Antibody mutations against a ThiamineS protein

The target is a ThiamineS protein from Desulfurobacteriaceae, or possibly one domain of it. Its site spans strands, helices and loops, mixing hydrophobic and charged side chains.

Target: MGKILLEINGKEKEIEIKGKSIRINKLMELINIYPETAVAVKDGELLCDDDRIKDGERIKIGVATSKG

Starting antibody Fv: VH: EVQLLESGGGLVQPGGSLRLSCAASGFTLGDYLMSWVRQAPGKGLEWVSSIAGPPDLIYYADSVKGRFTISRDNSKNTLYLQMNSLRAEDTAVYYCARFPSPSDTSPYYQTVWGQGTTVTVSS VL: QAVLTQPASLSASPGASASLTCTLRSGYSVGLYIVYWYQQKPGSPPQYLLRYYSDSRKQQGSGVPSRFSGSKDASANAGILLISGLQSEDEADYYCMIIEFIAAVFGGGTKLTVL

Predicted structure:
């Protein structure tokens, strides 16, 4: 079991995962974010689609606003 | 065809328990965000709980935390809701729902609702 | 916590248009969320109508007439369901929804009456 601290659009959430890691693009799909509209950052570094997020890691996801 | 079929509703006394089931057919339940949504008589839709994954992500409405447990059995393609310490305000029709992922762009991928199962909590 | 607010009721004449609003609580931006719309008739489960994120990222439900459309009003922080050419069968309850993390946050619903 692992815990991930996630910041999305200025809102923080602690998420438990049933496993050791999760792919960033899988996480975005599960939380209803279009992956192509967002970027994920860990420790100041951009993550690629297939990068994994592990227990204890902090991730910031920035989602671009839609045209309104 | 794609279907969700709820069962397990009934009349129960306050403090009692029920287990709801939602059998899925026509798709693999474990690939989607699955939710329980309830509707009290004459009221609107209220989200109860969701499960997504793998790996499993589970979340509850504040009104049911500690009393309800969502789970699924992928070998039976079935979603469950264990409801304990039931209260009168839990009286509702309970729907099982499958939500599409954002990447589902086909008009054939849409939210799927079951027919609902009725839970009545009354003395 | 995200909250969606809808007017409780709305009336419109056959052939007219109805604009149903779904306002997201201050502190949240509607531009960051996919807005889902559902129709519900008495005694039936809800039925999916459409979802709208942007003009390039939207989806009409299978069999849903093109006179149903979604949009957003950024200045009001709201999702919008427009129903044009109203017909008597459009009389129903309408719910908006967003997904926050994995929570399906519903609005309170609008009862549309076609007179």
């Amino acid at each position: 079991m692992g815990k991930i601290l996630l910041e999305i659009n200025g809102k923080e959430k602690e998420i438990e995962i049933k496993g050791k890691s999760i792919r960033i693009n899988k996480l975005m799909e599960l939380i209803n974010i279009y992956p192509e509209t967002a970027v994920a950052v860990k420790d100041g570094e951009l993550l690629c689609d297939d990068d994994r997020i592990k227990d204890g890691e902090r991730i910031k996801i920035g989602v671009a606003t839609s045209k309104g | 065809e794609v279907q969700l079929l709820e069962s397990g509703g009934g009349l129960v006394q306050p403090g009692g328990s029920l287990r709801l089931s939602c059998a899925a057919s026509g798709f693999t339940l474990g690939d989607y965000l699955m939710s329980w949504v309830r509707q009290a008589p004459g009221k609107g839709l209220e989200w109860v709980s969701s499960i997504a994954g793998p790996p499993d992500l589970i979340y509850y409405a504040d009104s049911v935390k500690g009393r309800f447990t969502i789970s699924r059995d992928n070998s039976k393609n079935t979603l469950y809701l264990q409801m304990n310490s039931l209260r009168a305000e839990d009286t509702a029709v309970y729907y099982c729902a499958r939500f599409p992922s954002p990447s589902d762009t086909s008009p054939y991928y849409q939210t799927v609702w079951g027919q609902g199962t009725t839970v009545t909590v009354s003395s | 916590q995200a909250v969606l607010t809808q007017p409780a009721s709305l009336s419109a004449s056959p052939g007219a248009s109805a604009s149903l609003t779904c306002t997201l609580r201050s502190g949240y931006s509607v531009g960051l969320y996919i807005v889902y719309w559902y129709q519900q008739k008495p005694g039936s489960p809800p039925q999916y109508l459409l979802r709208y994120y942007s003009d390039s990222r939207k989806q009409q439900g299978s069999g849903v007439p093109s006179r149903f459309s979604g949009s957003k009003d950024a200045s009001a922080n709201a999702g919008i369901l427009l129903i044009s050419g109203l017909q008597s069968e459009d009389e129903a309850d309408y719910y908006c929804m967003i997904i926050e993390f994995i929570a399906a946050v519903f609005g309170g619903g609008t009862k549309l009456t076609v007179l």

Every structure and outcome here comes from computation, not measurement. Numbering is sequential along each chain, and residues without a heavy-chain or light-chain label are the target's. The parent is the best design so far.

What happens when heavy-chain p.Ser101Arg replaces a hydrogen-bond partner of Glu29, and light-chain p.Arg57Lys alters a residue contacting Tyr34, Glu36 and Thr37? Predicted binding is stronger, and this mutant becomes the parent. The new arginine only grazes Glu29, while lysine keeps all three contacts, including the Glu36 salt bridge. Heavy-chain Ser103 gains a backbone hydrogen bond to Glu29, which may contribute.

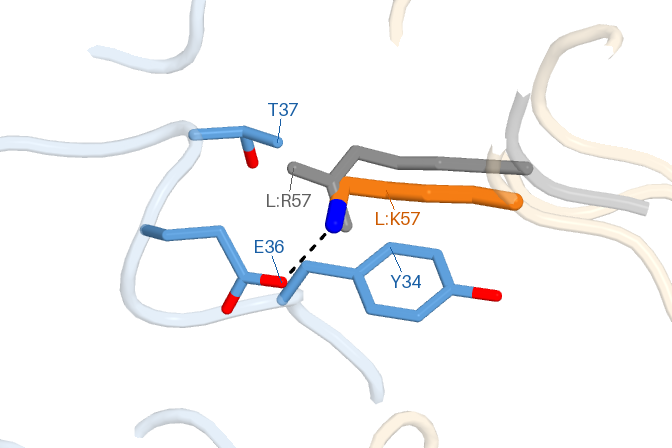
Light-chain p.Arg57Lys, old side chain gray and new orange, beside target Tyr34, Glu36 and Thr37 in blue. These views use one predicted model apiece and draw its polar contacts as dashes; the text counts only contacts that most of the models share.

Heavy-chain Pro54 hydrogen-bonds through its backbone to Lys26, and heavy-chain Pro102 lies against Glu29, Asn32, Ile33 and Tyr34. How does p.Pro54Ala with p.Pro102Asn fare? The mutant is far less likely to bind, by the model. No reliable pose emerges; the prolines may have held their loops in shape.

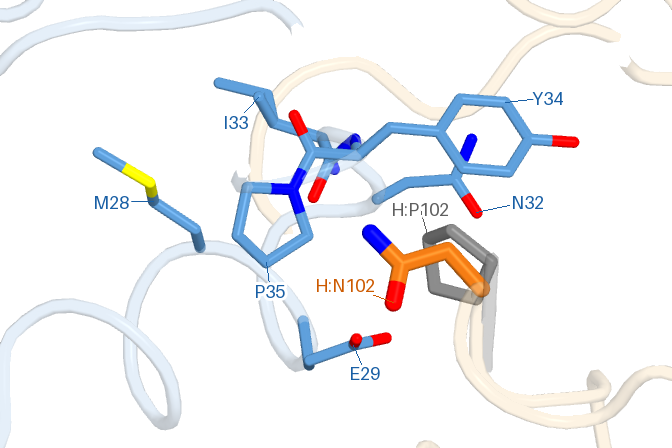
Heavy-chain p.Pro102Asn, overlaid on the parent's pose, near Glu29 and Tyr34.

What about light-chain p.Ile34Pro and p.Phe101Met, where isoleucine touches Tyr34 and phenylalanine meets Lys13, Ile15 and Ile31? The pair is expected to hurt. Proline still touches Tyr34, and methionine reaches Ile8 and Lys13 but neither Ile15 nor Ile31. A flexible chain may fill this patch less well than a ring.

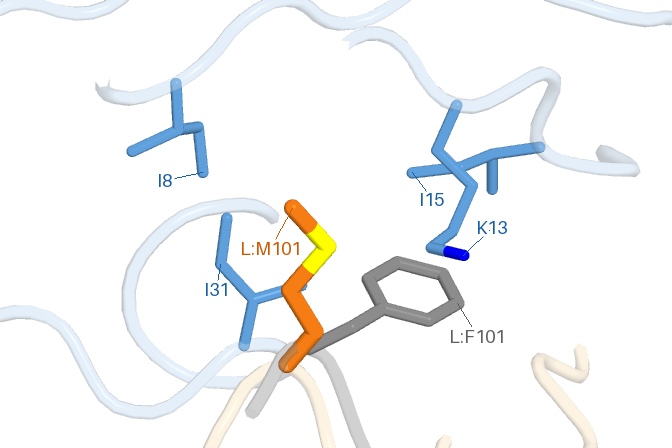
Light-chain p.Phe101Met among Ile8, Lys13, Ile15 and Ile31.

Heavy-chain Tyr59 brushes Lys13, and heavy-chain Ser103 hydrogen-bonds to Glu29. What follows from p.Tyr59Thr with p.Ser103Phe? Predicted binding is much weaker, with no dependable pose. Phenylalanine lacks serine's hydroxyl, a plausible cost, although neither mutation is tested alone.

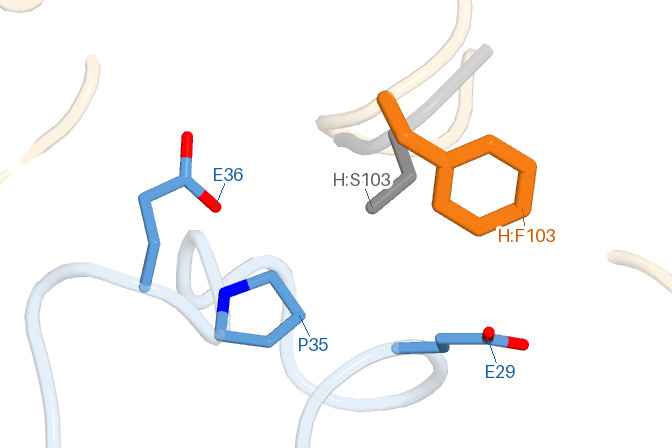
Heavy-chain p.Ser103Phe near Glu29, Pro35 and Glu36.

How does heavy-chain p.Ser103Trp, at that Glu29 contact, fare alongside light-chain p.Ile34Met, at a Tyr34 contact? The mutant underperforms in silico. In a shifted pose, tryptophan rests against Glu29, Asn32 and Tyr34 without serine's hydrogen bonds, and methionine has no stable partner. Heavy-chain Pro102 loses most of its packing, suggesting that added bulk displaces the loop.

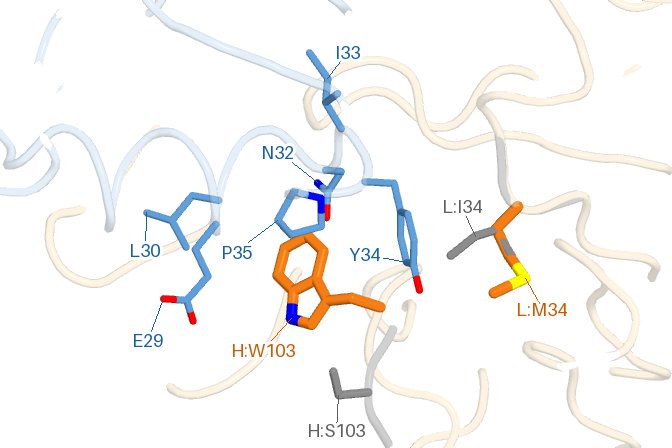
Heavy-chain p.Ser103Trp and light-chain p.Ile34Met near Glu29 and Tyr34, with the parent overlaid on the new pose.

What if heavy-chain p.Pro54Ile, at the Lys26 backbone contact, accompanies light-chain p.Ile99Ser, where isoleucine touches Asn32? The mutant is predicted to bind more weakly. Its placement is too uncertain for contacts to explain why.

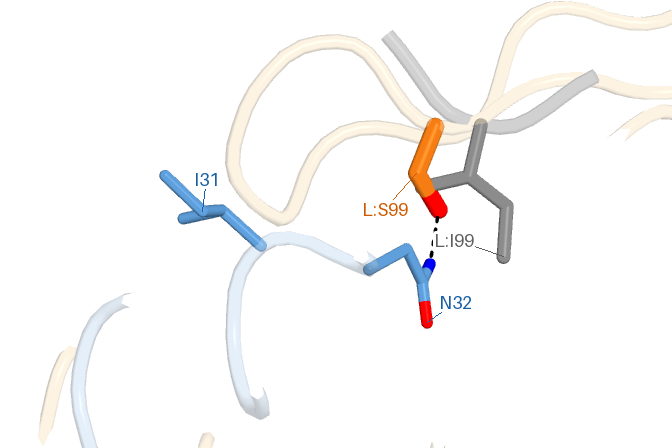
Light-chain p.Ile99Ser beside Ile31 and Asn32.

Heavy-chain Ala52 sits against Leu30, and heavy-chain Pro102 against Glu29 and Asn32 through Tyr34. What do p.Ala52Met and p.Pro102Arg do? Together they are expected to hurt badly. The model settles on no trustworthy pose, perhaps because long side chains crowd these positions.

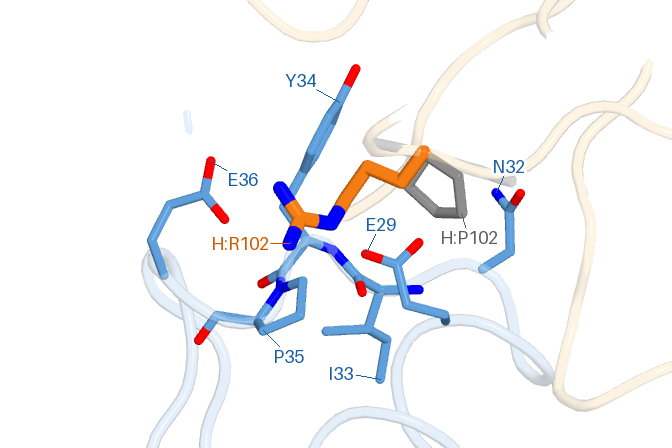
Heavy-chain p.Pro102Arg, overlaid on the parent's pose, near Glu29, Asn32 and Tyr34.

Light-chain Lys57 touches Tyr34 and Thr37 and pairs with Glu36, while light-chain Ile102 skims Leu30 and Ile31. How does p.Lys57Tyr with p.Ile102Leu compare? It outperforms the parent in silico, and both mutations carry forward. Tyrosine keeps the packing without the salt bridge, leucine settles against Ile15 and Ile31, and backbone hydrogen bonds form elsewhere to Lys11 and Lys18. Leucine's different branching may fit this hydrophobic patch better.

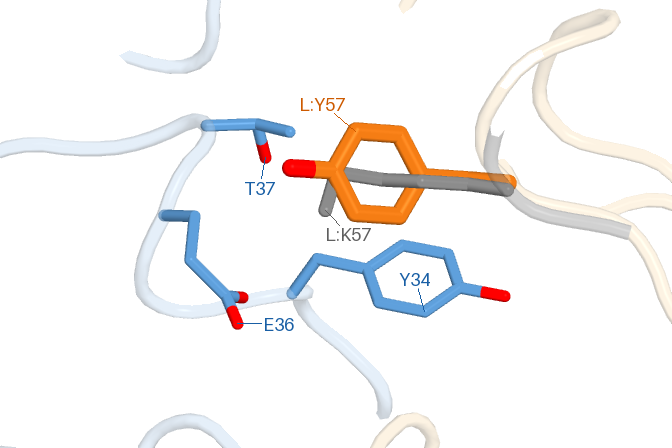
Light-chain p.Lys57Tyr beside Tyr34, Glu36 and Thr37.

What comes of light-chain p.Tyr52Met and p.Leu102Asn, where tyrosine scarcely reaches Lys67 and leucine contacts Ile15 and Ile31? Predicted binding is far weaker. The pose moves and methionine makes no lasting contact. Asparagine keeps Ile31 and hydrogen-bonds to the Leu30 backbone but loses Ile15, so a polar amide may suit this patch poorly.

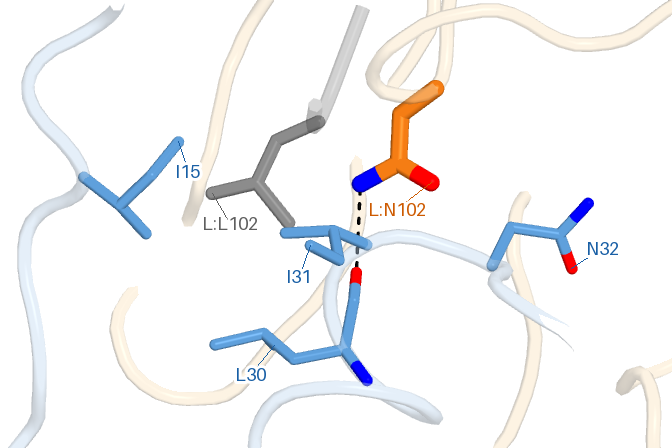
Light-chain p.Leu102Asn among Ile15, Leu30 and Ile31.

Heavy-chain Gln110 has no regular target partner, whereas light-chain Tyr53 contacts Tyr34 and Thr37 and hydrogen-bonds to Ala64 and Ser66. What results from p.Gln110Met with p.Tyr53Phe? This mutant is less likely to bind, by the model. The pose shifts, and neither new residue holds the target. Losing the hydroxyl's bond to the Ala64 backbone is one possible cause.

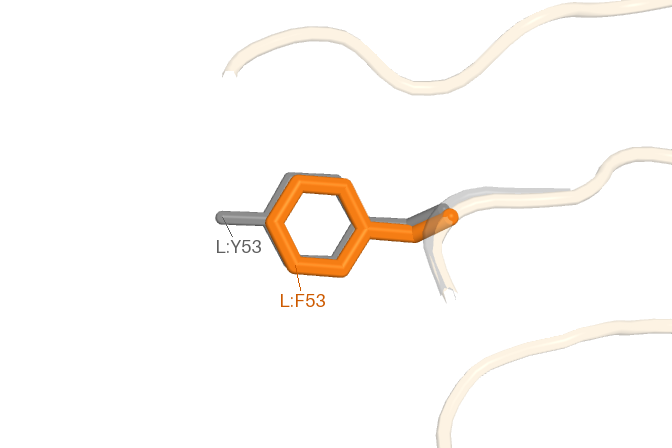
Light-chain p.Tyr53Phe, with the parent overlaid on the new pose.

Heavy-chain Pro55 rests on Ile17, Ser21 and Ile22, and light-chain Tyr52 grazes Lys67. What is the effect of p.Pro55Asn with p.Tyr52Asp? The combination is expected to hurt. Asparagine keeps Ile22 and hydrogen-bonds to the Lys18 and Ser21 backbones, while aspartate finds no steady partner. Heavy-chain Pro54 and Asp56 lose their backbone bonds, which may outweigh those gains.

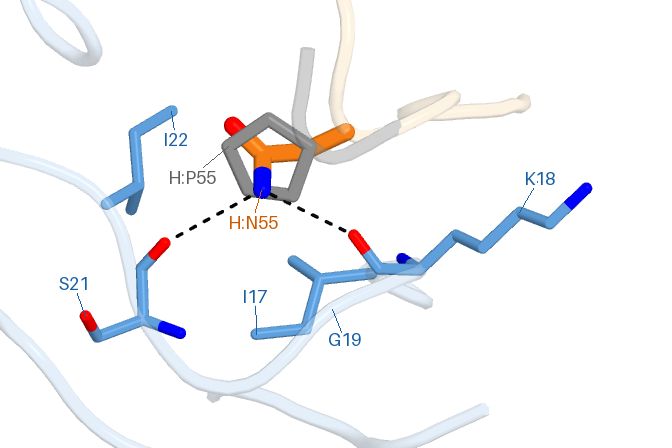
Heavy-chain p.Pro55Asn near Lys18, Ser21 and Ile22.

What about light-chain p.Val35Ile, at a residue without steady target contact, plus light-chain p.Tyr57Lys, where tyrosine meets Tyr34, Glu36 and Thr37? The mutant is predicted to bind more tightly and becomes the parent. Isoleucine also lacks steady contact, while lysine touches Tyr34 and restores the Glu36 salt bridge. Charge pairing probably contributes, though isoleucine could act indirectly.

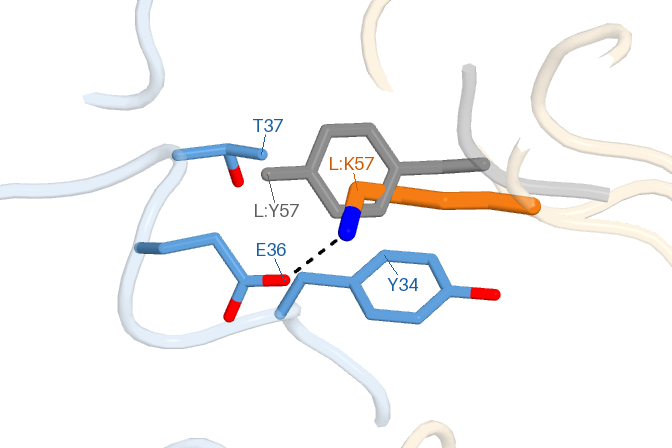
Light-chain p.Tyr57Lys beside Tyr34, Glu36 and Thr37.

Heavy-chain Leu57 nestles against Ile15, Ile17 and Ile22, and the light-chain Gly27 backbone bonds to Asn9 and Lys11. How do p.Leu57Trp and p.Gly27Asn fare? They underperform severely in silico. Tryptophan meets Ile15, Glu16 and Leu30, asparagine hardly reaches Lys11, and heavy-chain Ala52 and Pro54 lose contacts. Both positions may have little room for larger residues.

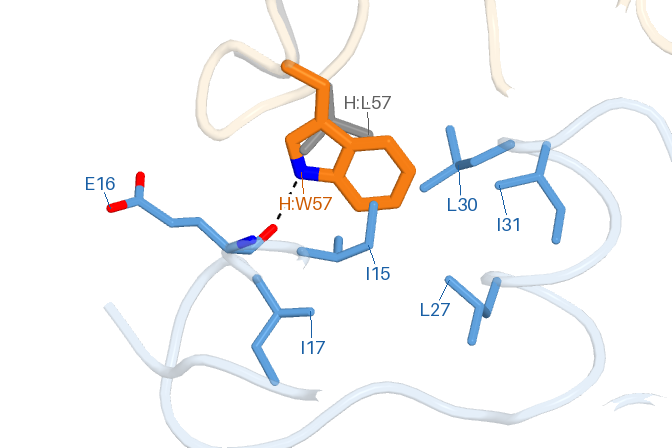
Heavy-chain p.Leu57Trp near Ile15, Glu16 and Leu30, with the parent overlaid on the new pose.

What follows from heavy-chain p.Tyr59Phe and p.Ser103Thr, where tyrosine contacts Lys13 and Ile15 and serine bonds to Glu29? Predicted binding is essentially unchanged, so the parent stays. Phenylalanine preserves the packing and threonine still hydrogen-bonds to Glu29, suggesting that the ring and the small hydroxyl residue are what count.

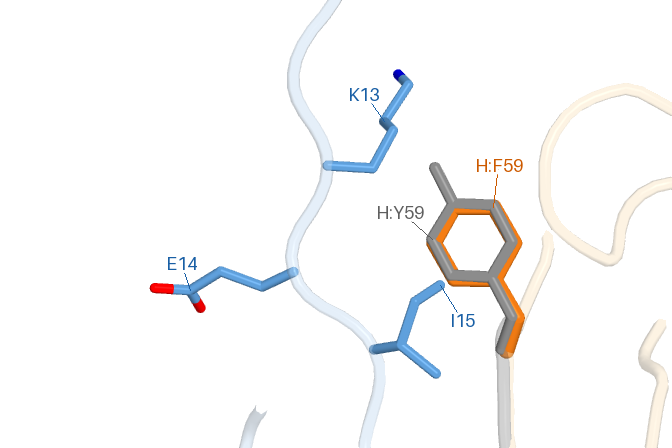
Heavy-chain p.Tyr59Phe beside Lys13, Glu14 and Ile15.

Heavy-chain Leu29 makes no consistent target contact, and heavy-chain Pro55 touches Ile17 and Ile22. What do p.Leu29Phe and p.Pro55Phe bring? Predicted binding is weaker. Only heavy-chain Phe55 engages, contacting Ser21 and Ile22 and forming backbone bonds with Lys18 and Gly19. Heavy-chain Pro54 and Asp56 again lose theirs, hinting that proline organizes this loop.

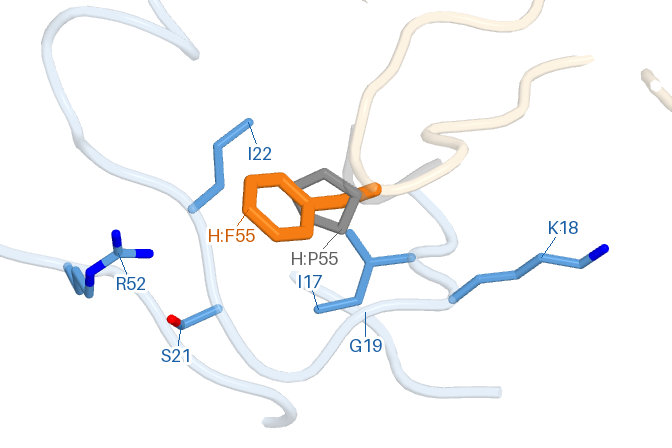
Heavy-chain p.Pro55Phe near Gly19, Ser21 and Ile22.

The best design overall carries heavy-chain p.Ser101Arg and light-chain p.Val35Ile, p.Arg57Lys and p.Ile102Leu. Its predicted binding is far stronger than the start's, with moderate confidence in the modelled interface.

Final Fv: VH: EVQLLESGGGLVQPGGSLRLSCAASGFTLGDYLMSWVRQAPGKGLEWVSSIAGPPDLIYYADSVKGRFTISRDNSKNTLYLQMNSLRAEDTAVYYCARFPRPSDTSPYYQTVWGQGTTVTVSS VL: QAVLTQPASLSASPGASASLTCTLRSGYSVGLYIIYWYQQKPGSPPQYLLRYYSDSKKQQGSGVPSRFSGSKDASANAGILLISGLQSEDEADYYCMIIEFLAAVFGGGTKLTVL

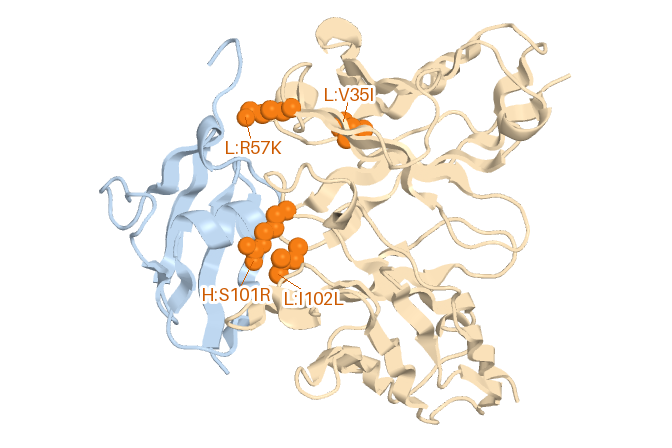
The final complex, target pale blue and binder pale orange, with side chains that differ from the start as orange spheres.

Because mutations come in pairs, single-position preferences remain inferences. The predictions favor hydrophobic cover around Ile8, Ile15, Ile22 and Ile31: leucines at heavy-chain 57 and light-chain 102, and aromatic rings at heavy-chain 59 and light-chain 101. From Glu29 to Thr37, they favor heavy-chain Pro102, serine or threonine at heavy-chain 103, light-chain Tyr53, and light-chain Lys57 opposite Glu36. They disfavor replacing heavy-chain prolines 54, 55 and 102, adding bulk at heavy-chain 52, 57 or 103, and making light-chain 102 polar.